# Acylphosphatase and a Nanobody: Problems and Solutions

The surface this binder covers is a patch of a bacterial acylphosphatase, a small enzyme that splits acylphosphates. A glycine-rich loop, one face of a helix and the end of the chain meet there, offering exposed aromatic rings beside positive charge. The binder is a nanobody. Structures and binding effects alike are computed, not measured, and may be wrong.

Target (possibly one domain of the protein): MNAGVKIVVTGVVTGVGFRWFVMRTAEKLGVTGKVRNRFNGSVEIEAEGKRNALEALVGEVRIGPRMASIRGVNVEWVPYEGKFKNFDVAF

Starting binder: QVQLQESGGGLVQAGGSLRLSCAASGNTFGLNENGWYRQAPGKEREFVAGIFGDDTYYADSVKGRFTISRDNAKNTVYLQMNSLKPEDTAVYYCAAGDSGLQRDYWGQGTQVTVSS

A model of the two together, with the target as the first chain:
Amino acid sequence: MNAGVKIVVTGVVTGVGFRWFVMRTAEKLGVTGKVRNRFNGSVEIEAEGKRNALEALVGEVRIGPRMASIRGVNVEWVPYEGKFKNFDVAF
Amino acid sequence: QVQLQESGGGLVQAGGSLRLSCAASGNTFGLNENGWYRQAPGKEREFVAGIFGDDTYYADSVKGRFTISRDNAKNTVYLQMNSLKPEDTAVYYCAAGDSGLQRDYWGQGTQVTVSS
Repeated sequence: MNAGVKIVVTGVVTGVGFRWFVMRTAEKLGVTGKVRNRFNGSVEIEAEGKRNALEALVGEVRIGPRMASIRGVNVEWVPYEGKFKNFDVAF
Repeated sequence: QVQLQESGGGLVQAGGSLRLSCAASGNTFGLNENGWYRQAPGKEREFVAGIFGDDTYYADSVKGRFTISRDNAKNTVYLQMNSLKPEDTAVYYCAAGDSGLQRDYWGQGTQVTVSS
């Protein structure tokens, strides 16, 4: 079944390719959404897709790219809205 | 302060090619994430292509036709657009992210018009 998720990642997670890691992972898993850096140094992800694909995305986000140092991952499940056509890195 | 300036847009026939440039000036140290976006009339801005280090990323609609590249010596990012279609008509914007300052910068945009 389709679901939505909001993920906030904290730590040394900007400038390490985190947004692009997330995009490549989401593309592989067939989920849509967007990822952006926040001014407080966190990375924010909104994603939609099949629930099990989103759970896999969360798992990969907890690992992150090699250069990242993840302090925390906050996950909020939300209703599917169909608001994304693809997965983008947002600036 | 960073300034991004796009160039290379214009009018081209379907099937043709254009090369867009995005030149960065100012305090460009730390700009390590680059992207191209586009906005057609009446539509939302959409991702086209991105580059981080040696890795490149593309929207499905442009894969195989567009190529992003970066010349670090010139602080310039390029978008080579081949096999252009009328659906590629849009204002194209370049964006850059500064890992050290956690700021994103945008250019003013360059118009690309593809006629049939």

Numbering runs sequentially along each chain, so it differs from standard antibody schemes.

In the starting model, the binder's Glu33 and Asp104 form salt bridges with the target's Arg19. Phe47, Phe52 and Tyr57 pack around the target's Trp20, while Tyr37, Ala95 and Trp106 rest on its Phe91. Each mutant below is built from the best design so far and compared with it.

## 1. Y57R + G97N + D104S

Problem: In a hypothetical where the starting design acquires Y57R in CDR2 plus G97N and D104S in CDR3, which direction would binding move?

Solution: Downward, most likely, and by a large margin; the start remains the best design so far. Tyr57 packs on the target's Trp20, Met23 and Arg24, Gly97 only grazes Arg19 and Phe91, and Asp104 pairs with Arg19 while packing on Phe91. The mutant has no reliable modelled pose, so its new contacts are unknown. One likely reason is that serine lacks the negative charge that answers Arg19.

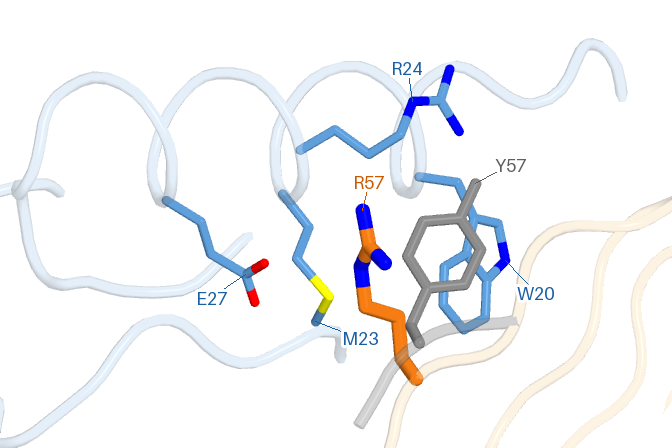
Close-up of Y57R, with the old side chain gray, the new one orange and the target's Trp20, Met23, Arg24 and Glu27 blue. Each close-up shows one of several predicted models, with close polar atoms joined by dashes; a bond that most other predictions lack is treated as absent in the text.

## 2. F52S + Y58R

Problem: Say whether F52S + Y58R, two CDR2 swaps, hurts or helps the binder's binding to the target.

Solution: It is predicted to hurt, so the start stays in place. Phe52 packs on the target's Val16, Gly17 and Trp20, whereas Tyr58 makes only slight contact with Glu27. No dependable pose emerges for the mutant. Serine is small and polar, so it probably cannot replace phenylalanine's greasy contact, though the two swaps are not separated.

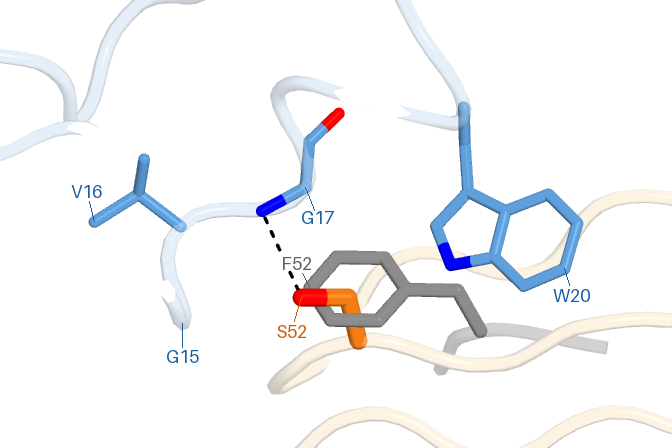
Close-up of F52S, with the target's Gly15, Val16, Gly17 and Trp20.

## 3. G50L + F52M + A95V

Problem: Should G50L + F52M + A95V, two swaps in CDR2 and one in CDR3, be considered a gain-of-binding variant?

Solution: No, it is predicted to lose binding, and heavily; the start is kept. Gly50 lies lightly against the target's Trp20, Phe52 packs on Val16, Gly17 and Trp20, and Ala95 packs on Phe91. The mutant's placement is too uncertain to read. All three replacements are apolar, so polarity is not the issue; added bulk at position 50 may crowd Trp20.

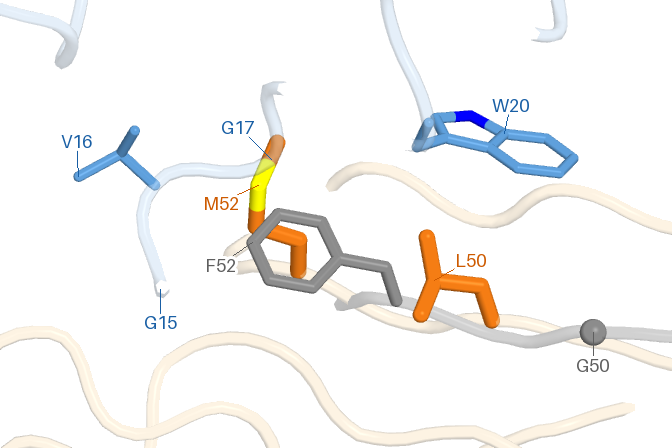
Close-up of F52M and G50L, with the target's Gly15, Val16, Gly17 and Trp20.

## 4. G50I + Q102L

Problem: In a hypothetical where the best design so far acquires G50I in CDR2 and Q102L in CDR3, which direction would binding move?

Solution: Downward, most likely, so neither swap is carried forward. Gly50 just brushes the target's Trp20. Gln102 hydrogen-bonds to Thr14 and, through its side chain, to the backbone of Gly41. The mutant cannot be placed with confidence. Leucine's side chain cannot hydrogen-bond, which may cost both of those links, but G50I could share the blame.

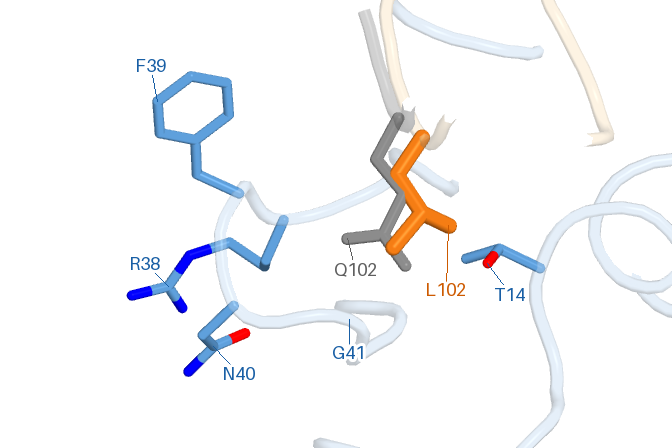
Close-up of Q102L, with the target's Thr14, Arg38, Phe39, Asn40 and Gly41.

## 5. N34V + D54G

Problem: Say whether N34V in CDR1 together with D54G in CDR2 hurts or helps the binder's binding to the target.

Solution: It is predicted to help, and this mutant becomes the best design so far. The contacts do not explain why. Residue 34 lightly touches the target's Trp20 and Phe91 both before and after, and residue 54 has no lasting contact either way. The binder's Lys63 even loses its salt bridge with Glu27. Apolar valine may simply sit more comfortably than asparagine beside two aromatic residues.

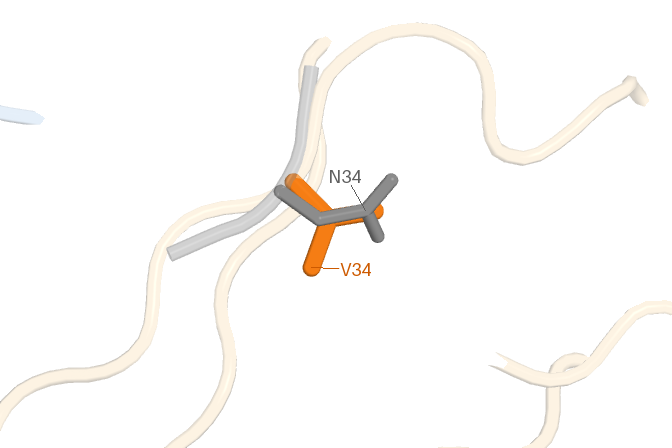
Close-up of N34V, where no target residue is close enough to be drawn.

## 6. N32G + D55Y

Problem: Should N32G in CDR1 plus D55Y in CDR2 be considered a gain-of-binding variant?

Solution: No, it is predicted to lose binding by a wide margin, and the design carrying Val34 and Gly54 is kept. Neither Asn32 nor Asp55 holds a steady contact with the target beforehand, and the mutant yields no trustworthy pose. The contacts therefore offer no explanation, and the two swaps cannot be told apart.

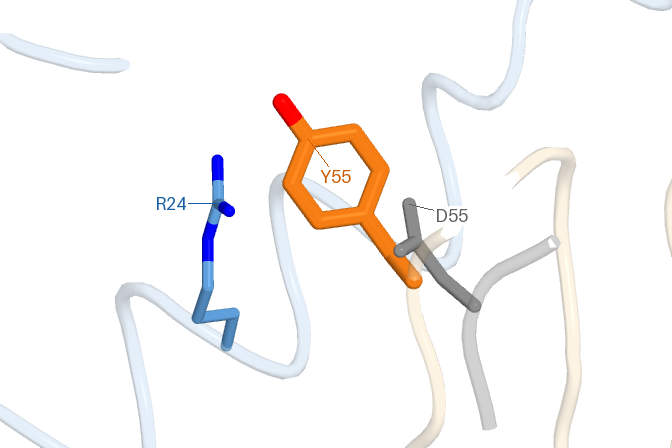
Close-up of D55Y, with the target's Arg24.

## 7. F29S + D55Y + G97Y

Problem: In a hypothetical where the best design so far acquires F29S in CDR1, D55Y in CDR2 and G97Y in CDR3, which direction would binding move?

Solution: Upward, most likely, and by a large margin; all three swaps are carried forward. Residues 29 and 55 have no steady target contact before or after. Gly97 merely skims the target's Phe91, but Tyr97 hydrogen-bonds to Thr14 and packs on Thr14 and Gly15. Elsewhere, Phe52 gives up its packing on Gly15, and Thr56 loses a backbone hydrogen bond to Arg24. Tyrosine's large aromatic side chain plausibly contributes, but the three swaps arrive together and none can claim the gain.

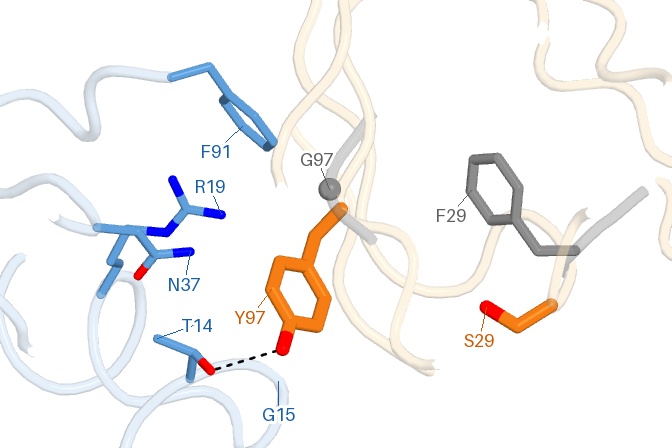
Close-up of G97Y and F29S, with the target's Thr14, Gly15, Arg19, Asn37 and Phe91.

## 8. F52V + A95E + Y97T

Problem: Say whether F52V in CDR2 with A95E and Y97T in CDR3 hurts or helps the binder's binding to the target.

Solution: Neither, by prediction; binding stays about level and the best design so far is unchanged. The modelled pose shifts, though. Phe52 packs on the target's Val16, Gly17 and Trp20, while Val52 packs on Val16 and Met67. Ala95 gives up Phe91 as Glu95 forms a salt bridge with Arg19. Thr97 trades Tyr97's contacts with Thr14 and Gly15 for a hydrogen bond to Arg19.

Around them, Glu33 packs on Gly15 and its side chain reaches the backbone of Val16 and Gly17, but it loses its hydrogen bond to Trp20. Tyr37 loses its link to Val89's backbone, and Phe47 its packing on Asp88. New charge pairing with Arg19 may offset the lost contacts.

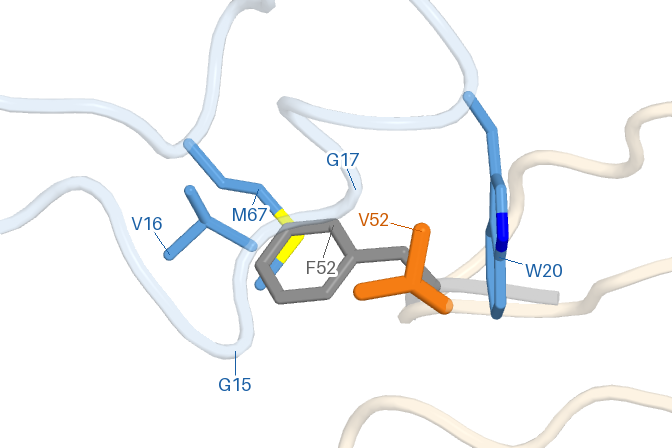
Close-up of F52V, with the old binder laid onto the new pose, and the target's Gly15, Val16, Gly17, Trp20 and Met67.

## 9. V34T + Y57N + Y97R

Problem: Should V34T, Y57N and Y97R, one swap in each CDR, be considered a gain-of-binding variant?

Solution: No, it is predicted to lose binding, and by a lot; nothing is carried forward. Val34 lightly touches the target's Trp20 and Phe91, Tyr57 packs on Trp20 and Met23, and Tyr97 bonds to Thr14 and packs on Thr14 and Gly15. The mutant's pose is unreliable. Asparagine is smaller than tyrosine and has no ring, so it probably covers Trp20 and Met23 poorly.

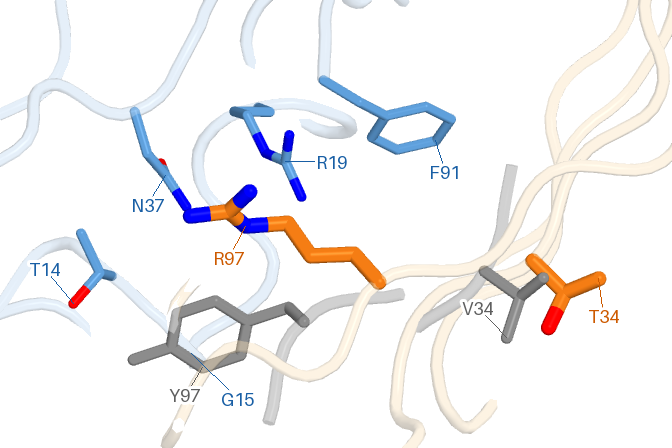
Close-up of Y97R and V34T, with the target's Thr14, Gly15, Arg19, Asn37 and Phe91.

## 10. G50D + Y57N + R103L

Problem: In a hypothetical where the best design so far acquires G50D and Y57N in CDR2 and R103L in CDR3, which direction would binding move?

Solution: Downward, most likely, and steeply, so the best design so far stands. Gly50 lies close to the target's Trp20 with little contact, Tyr57 packs on Trp20 and Met23, and Arg103 packs on Phe39. Where the replacements settle is unclear. Asp50 would bring a charge toward an aromatic surface, a plausible penalty, but Y57N and R103L may matter as much.

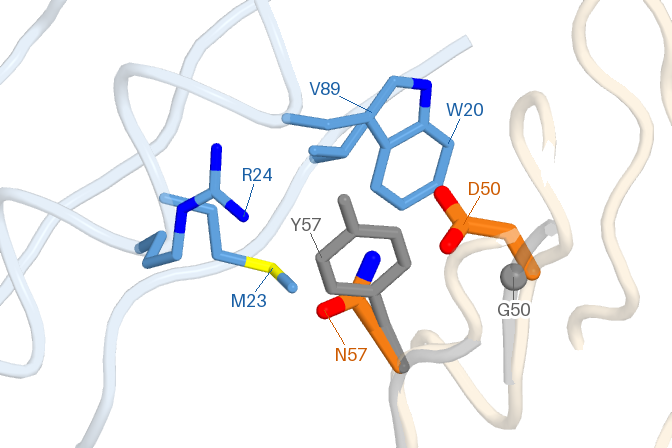
Close-up of Y57N and G50D, with the mutant laid onto the earlier design's pose, and the target's Trp20, Met23, Arg24 and Val89.

## 11. R103Y + D104L

Problem: Say whether R103Y + D104L, neighboring swaps in CDR3, hurts or helps the binder's binding to the target.

Solution: It is predicted to hurt badly, and both original residues stay. Arg103 packs on the target's Phe39; Asp104 forms a salt bridge with Arg19 and packs on Phe91. The mutant's contacts cannot be read with any confidence. Leucine is uncharged and cannot pair with Arg19, which probably accounts for part of the loss.

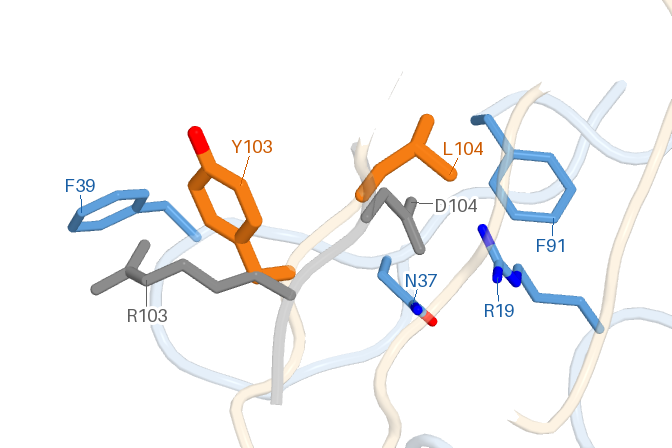
Close-up of D104L and R103Y, with the mutant laid onto the earlier design's pose, and the target's Arg19, Asn37, Phe39 and Phe91.

## 12. Y97M + D104T

Problem: Should Y97M + D104T, both in CDR3, be considered a gain-of-binding variant?

Solution: No, it is predicted to lose binding, again by a large margin, and the best design so far is retained. Tyr97 holds the target's Thr14 and Gly15, while Asp104 holds Arg19 and Phe91. The model cannot settle on a pose for the mutant. Threonine is polar but uncharged, so polarity alone may not be enough opposite Arg19.

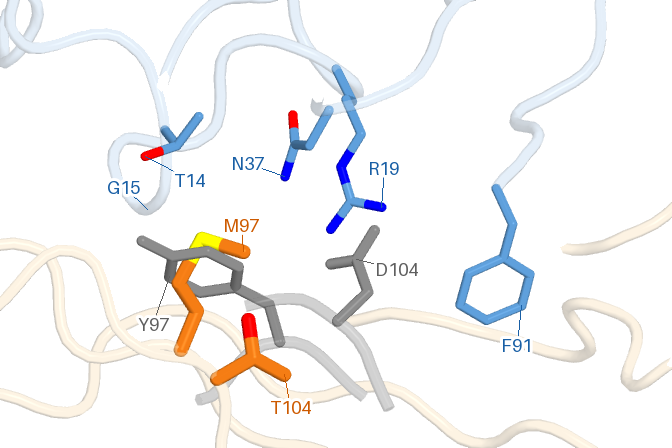
Close-up of Y97M and D104T, with the target's Thr14, Gly15, Arg19, Asn37 and Phe91.

## 13. G35I + Y97Q + D104S

Problem: In a hypothetical where the best design so far acquires G35I in CDR1 with Y97Q and D104S in CDR3, which direction would binding move?

Solution: Downward, most likely, and far; the swaps are dropped. Gly35 barely meets the target's Phe91, Tyr97 bonds to Thr14 and packs on Thr14 and Gly15, and Asp104 pairs with Arg19 and packs on Phe91. The new arrangement is not resolved. Losing the charge at 104 is a likely contributor, though Ile35 and Gln97 are not cleared.

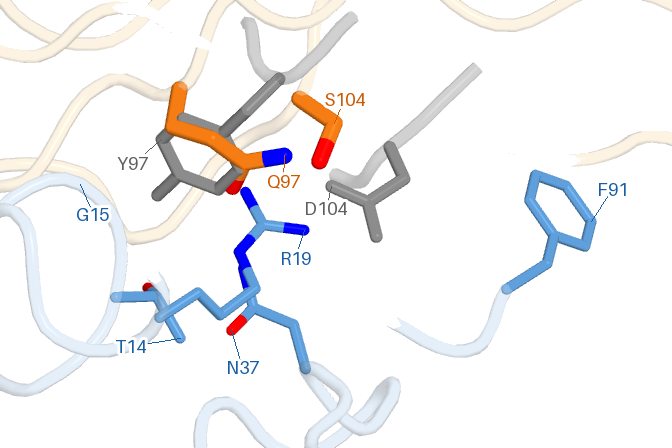
Close-up of Y97Q and D104S, with the target's Thr14, Gly15, Arg19, Asn37 and Phe91.

## 14. Y55D + Y97F

Problem: Say whether Y55D in CDR2 plus Y97F in CDR3 hurts or helps the binder's binding to the target.

Solution: Neither, by prediction; binding is about the same and the best design so far stays. Residue 55 has no steady target contact as tyrosine or as aspartate. Phe97 still packs on the target's Thr14 and Gly15 but loses tyrosine's hydrogen bond to Thr14. Meanwhile Gln102 gains a hydrogen bond to Thr14, and Thr56 a backbone one to Arg24. Keeping the aromatic ring probably preserves much of what position 97 offers.

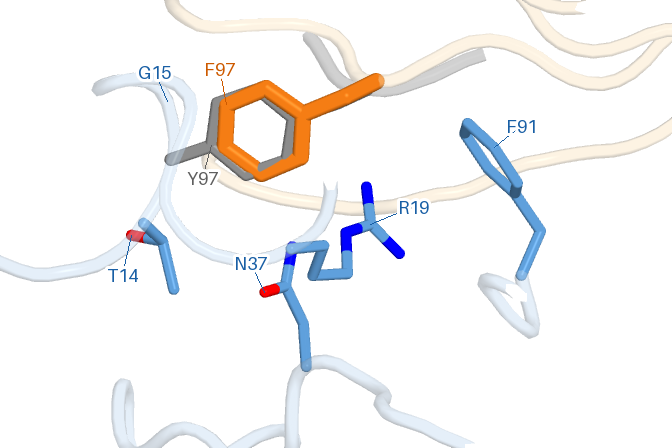
Close-up of Y97F, with the target's Thr14, Gly15, Arg19, Asn37 and Phe91.

## 15. E33S + I51M + R103G

Problem: Should E33S, I51M and R103G, one swap in each CDR, be considered a gain-of-binding variant?

Solution: No, it is predicted to lose binding by a wide margin, and none of the three is kept. Glu33 forms a salt bridge with the target's Arg19 and both bonds to and packs on Trp20. Ile51 has no steady contact, and Arg103 packs on Phe39. The mutant's pose is not dependable. Serine cannot supply glutamate's charge, which likely hurts, though Gly103 also removes a whole side chain.

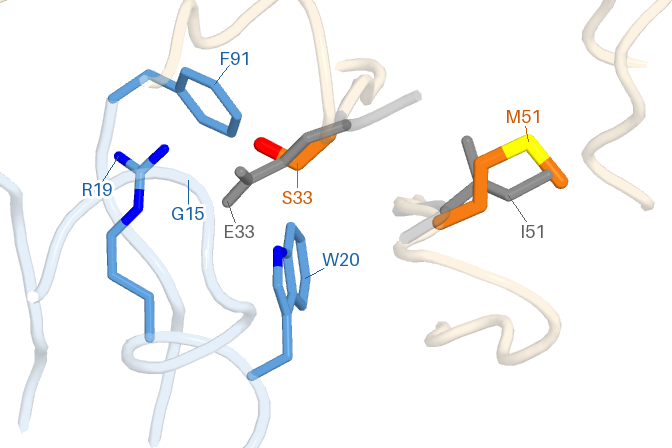
Close-up of E33S and I51M, with the mutant laid onto the earlier design's pose, and the target's Gly15, Arg19, Trp20 and Phe91.

## 16. V34A + Y97W

Problem: In a hypothetical where the best design so far acquires V34A in CDR1 and Y97W in CDR3, which direction would binding move?

Solution: Downward, most likely, and by a large margin, so Val34 and Tyr97 remain. Ala34 still lightly touches the target's Trp20 and Phe91. Trp97 packs on Thr14 and Asn37, losing the hydrogen bond to Thr14 and the packing on Gly15, while Gln102 gains a bond to Thr14. These changes do not fully explain so large a drop; tryptophan's extra size may be part of it.

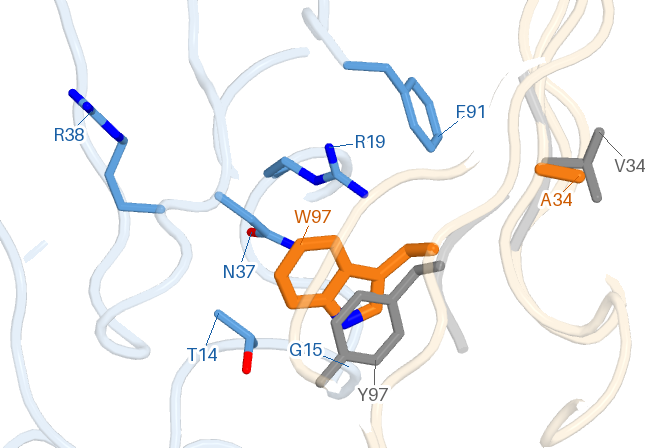
Close-up of Y97W and V34A, with the target's Thr14, Gly15, Arg19, Asn37, Arg38 and Phe91.

## 17. V34A + R103I + D104E

Problem: Say whether V34A in CDR1 with R103I and D104E in CDR3 hurts or helps the binder's binding to the target.

Solution: It is predicted to hurt, and the best design so far keeps its place. Glu104 preserves the salt bridge with the target's Arg19 and the packing on Phe91, and adds a hydrogen bond to Asn37. Ile103, however, loses Arg103's packing on Phe39, and Ala34 touches only Trp20, no longer Phe91. Those lost contacts may outweigh the gain, but the swaps are not isolated.

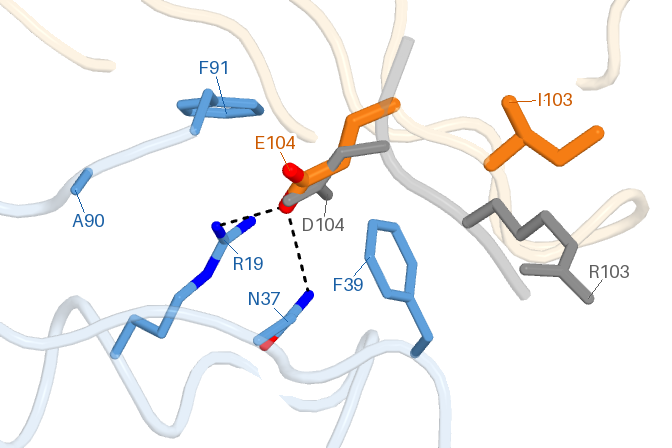
Close-up of D104E and R103I, with the target's Arg19, Asn37, Phe39, Ala90 and Phe91.

## The design that stands at the end

The overall best is the mutant from problem 7, which carries N34V + D54G and F29S + D55Y + G97Y. It is predicted to bind far better than the start.

Final binder: QVQLQESGGGLVQAGGSLRLSCAASGNTSGLNEVGWYRQAPGKEREFVAGIFGGYTYYADSVKGRFTISRDNAKNTVYLQMNSLKPEDTAVYYCAAYDSGLQRDYWGQGTQVTVSS

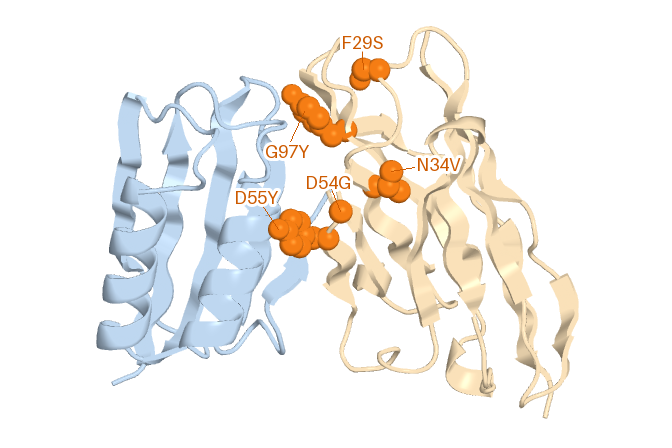
The whole final complex, with the target pale blue, the binder pale orange and the side chains that differ from the start shown as orange spheres.

## What this target wants from a binder

The predictions favor negative charge facing the target's Arg19. Every mutant that removes the acid at 104 falls far, always alongside other swaps; glutamate there keeps the salt bridge, but in a mutant that is still worse. Glu33 appears to play a similar role, tested only once and in company.

Around Trp20, they favor broad, apolar or aromatic side chains: Phe52 and Tyr57, with Phe47 supported by its contacts alone. Arginine or asparagine at 57 appears only in losing mutants. Valine at 52 holds level only in a shifted pose with two other swaps. Glycine suits position 50, since leucine, isoleucine and aspartate all come with losses.

Near Thr14 and Gly15, position 97 favors tyrosine or phenylalanine. Tryptophan, arginine, methionine and glutamine each accompany a large drop; threonine holds level only in the shifted pose. Arg103, packed on Phe39, is best left alone, as all four replacements come with losses. Tyr37 and Trp106 cover Phe91 but are never tested.

What to avoid, then, is losing the acids, shrinking the aromatics or adding bulk at Gly50. Most swaps were tried in groups, so these are leanings, not proofs.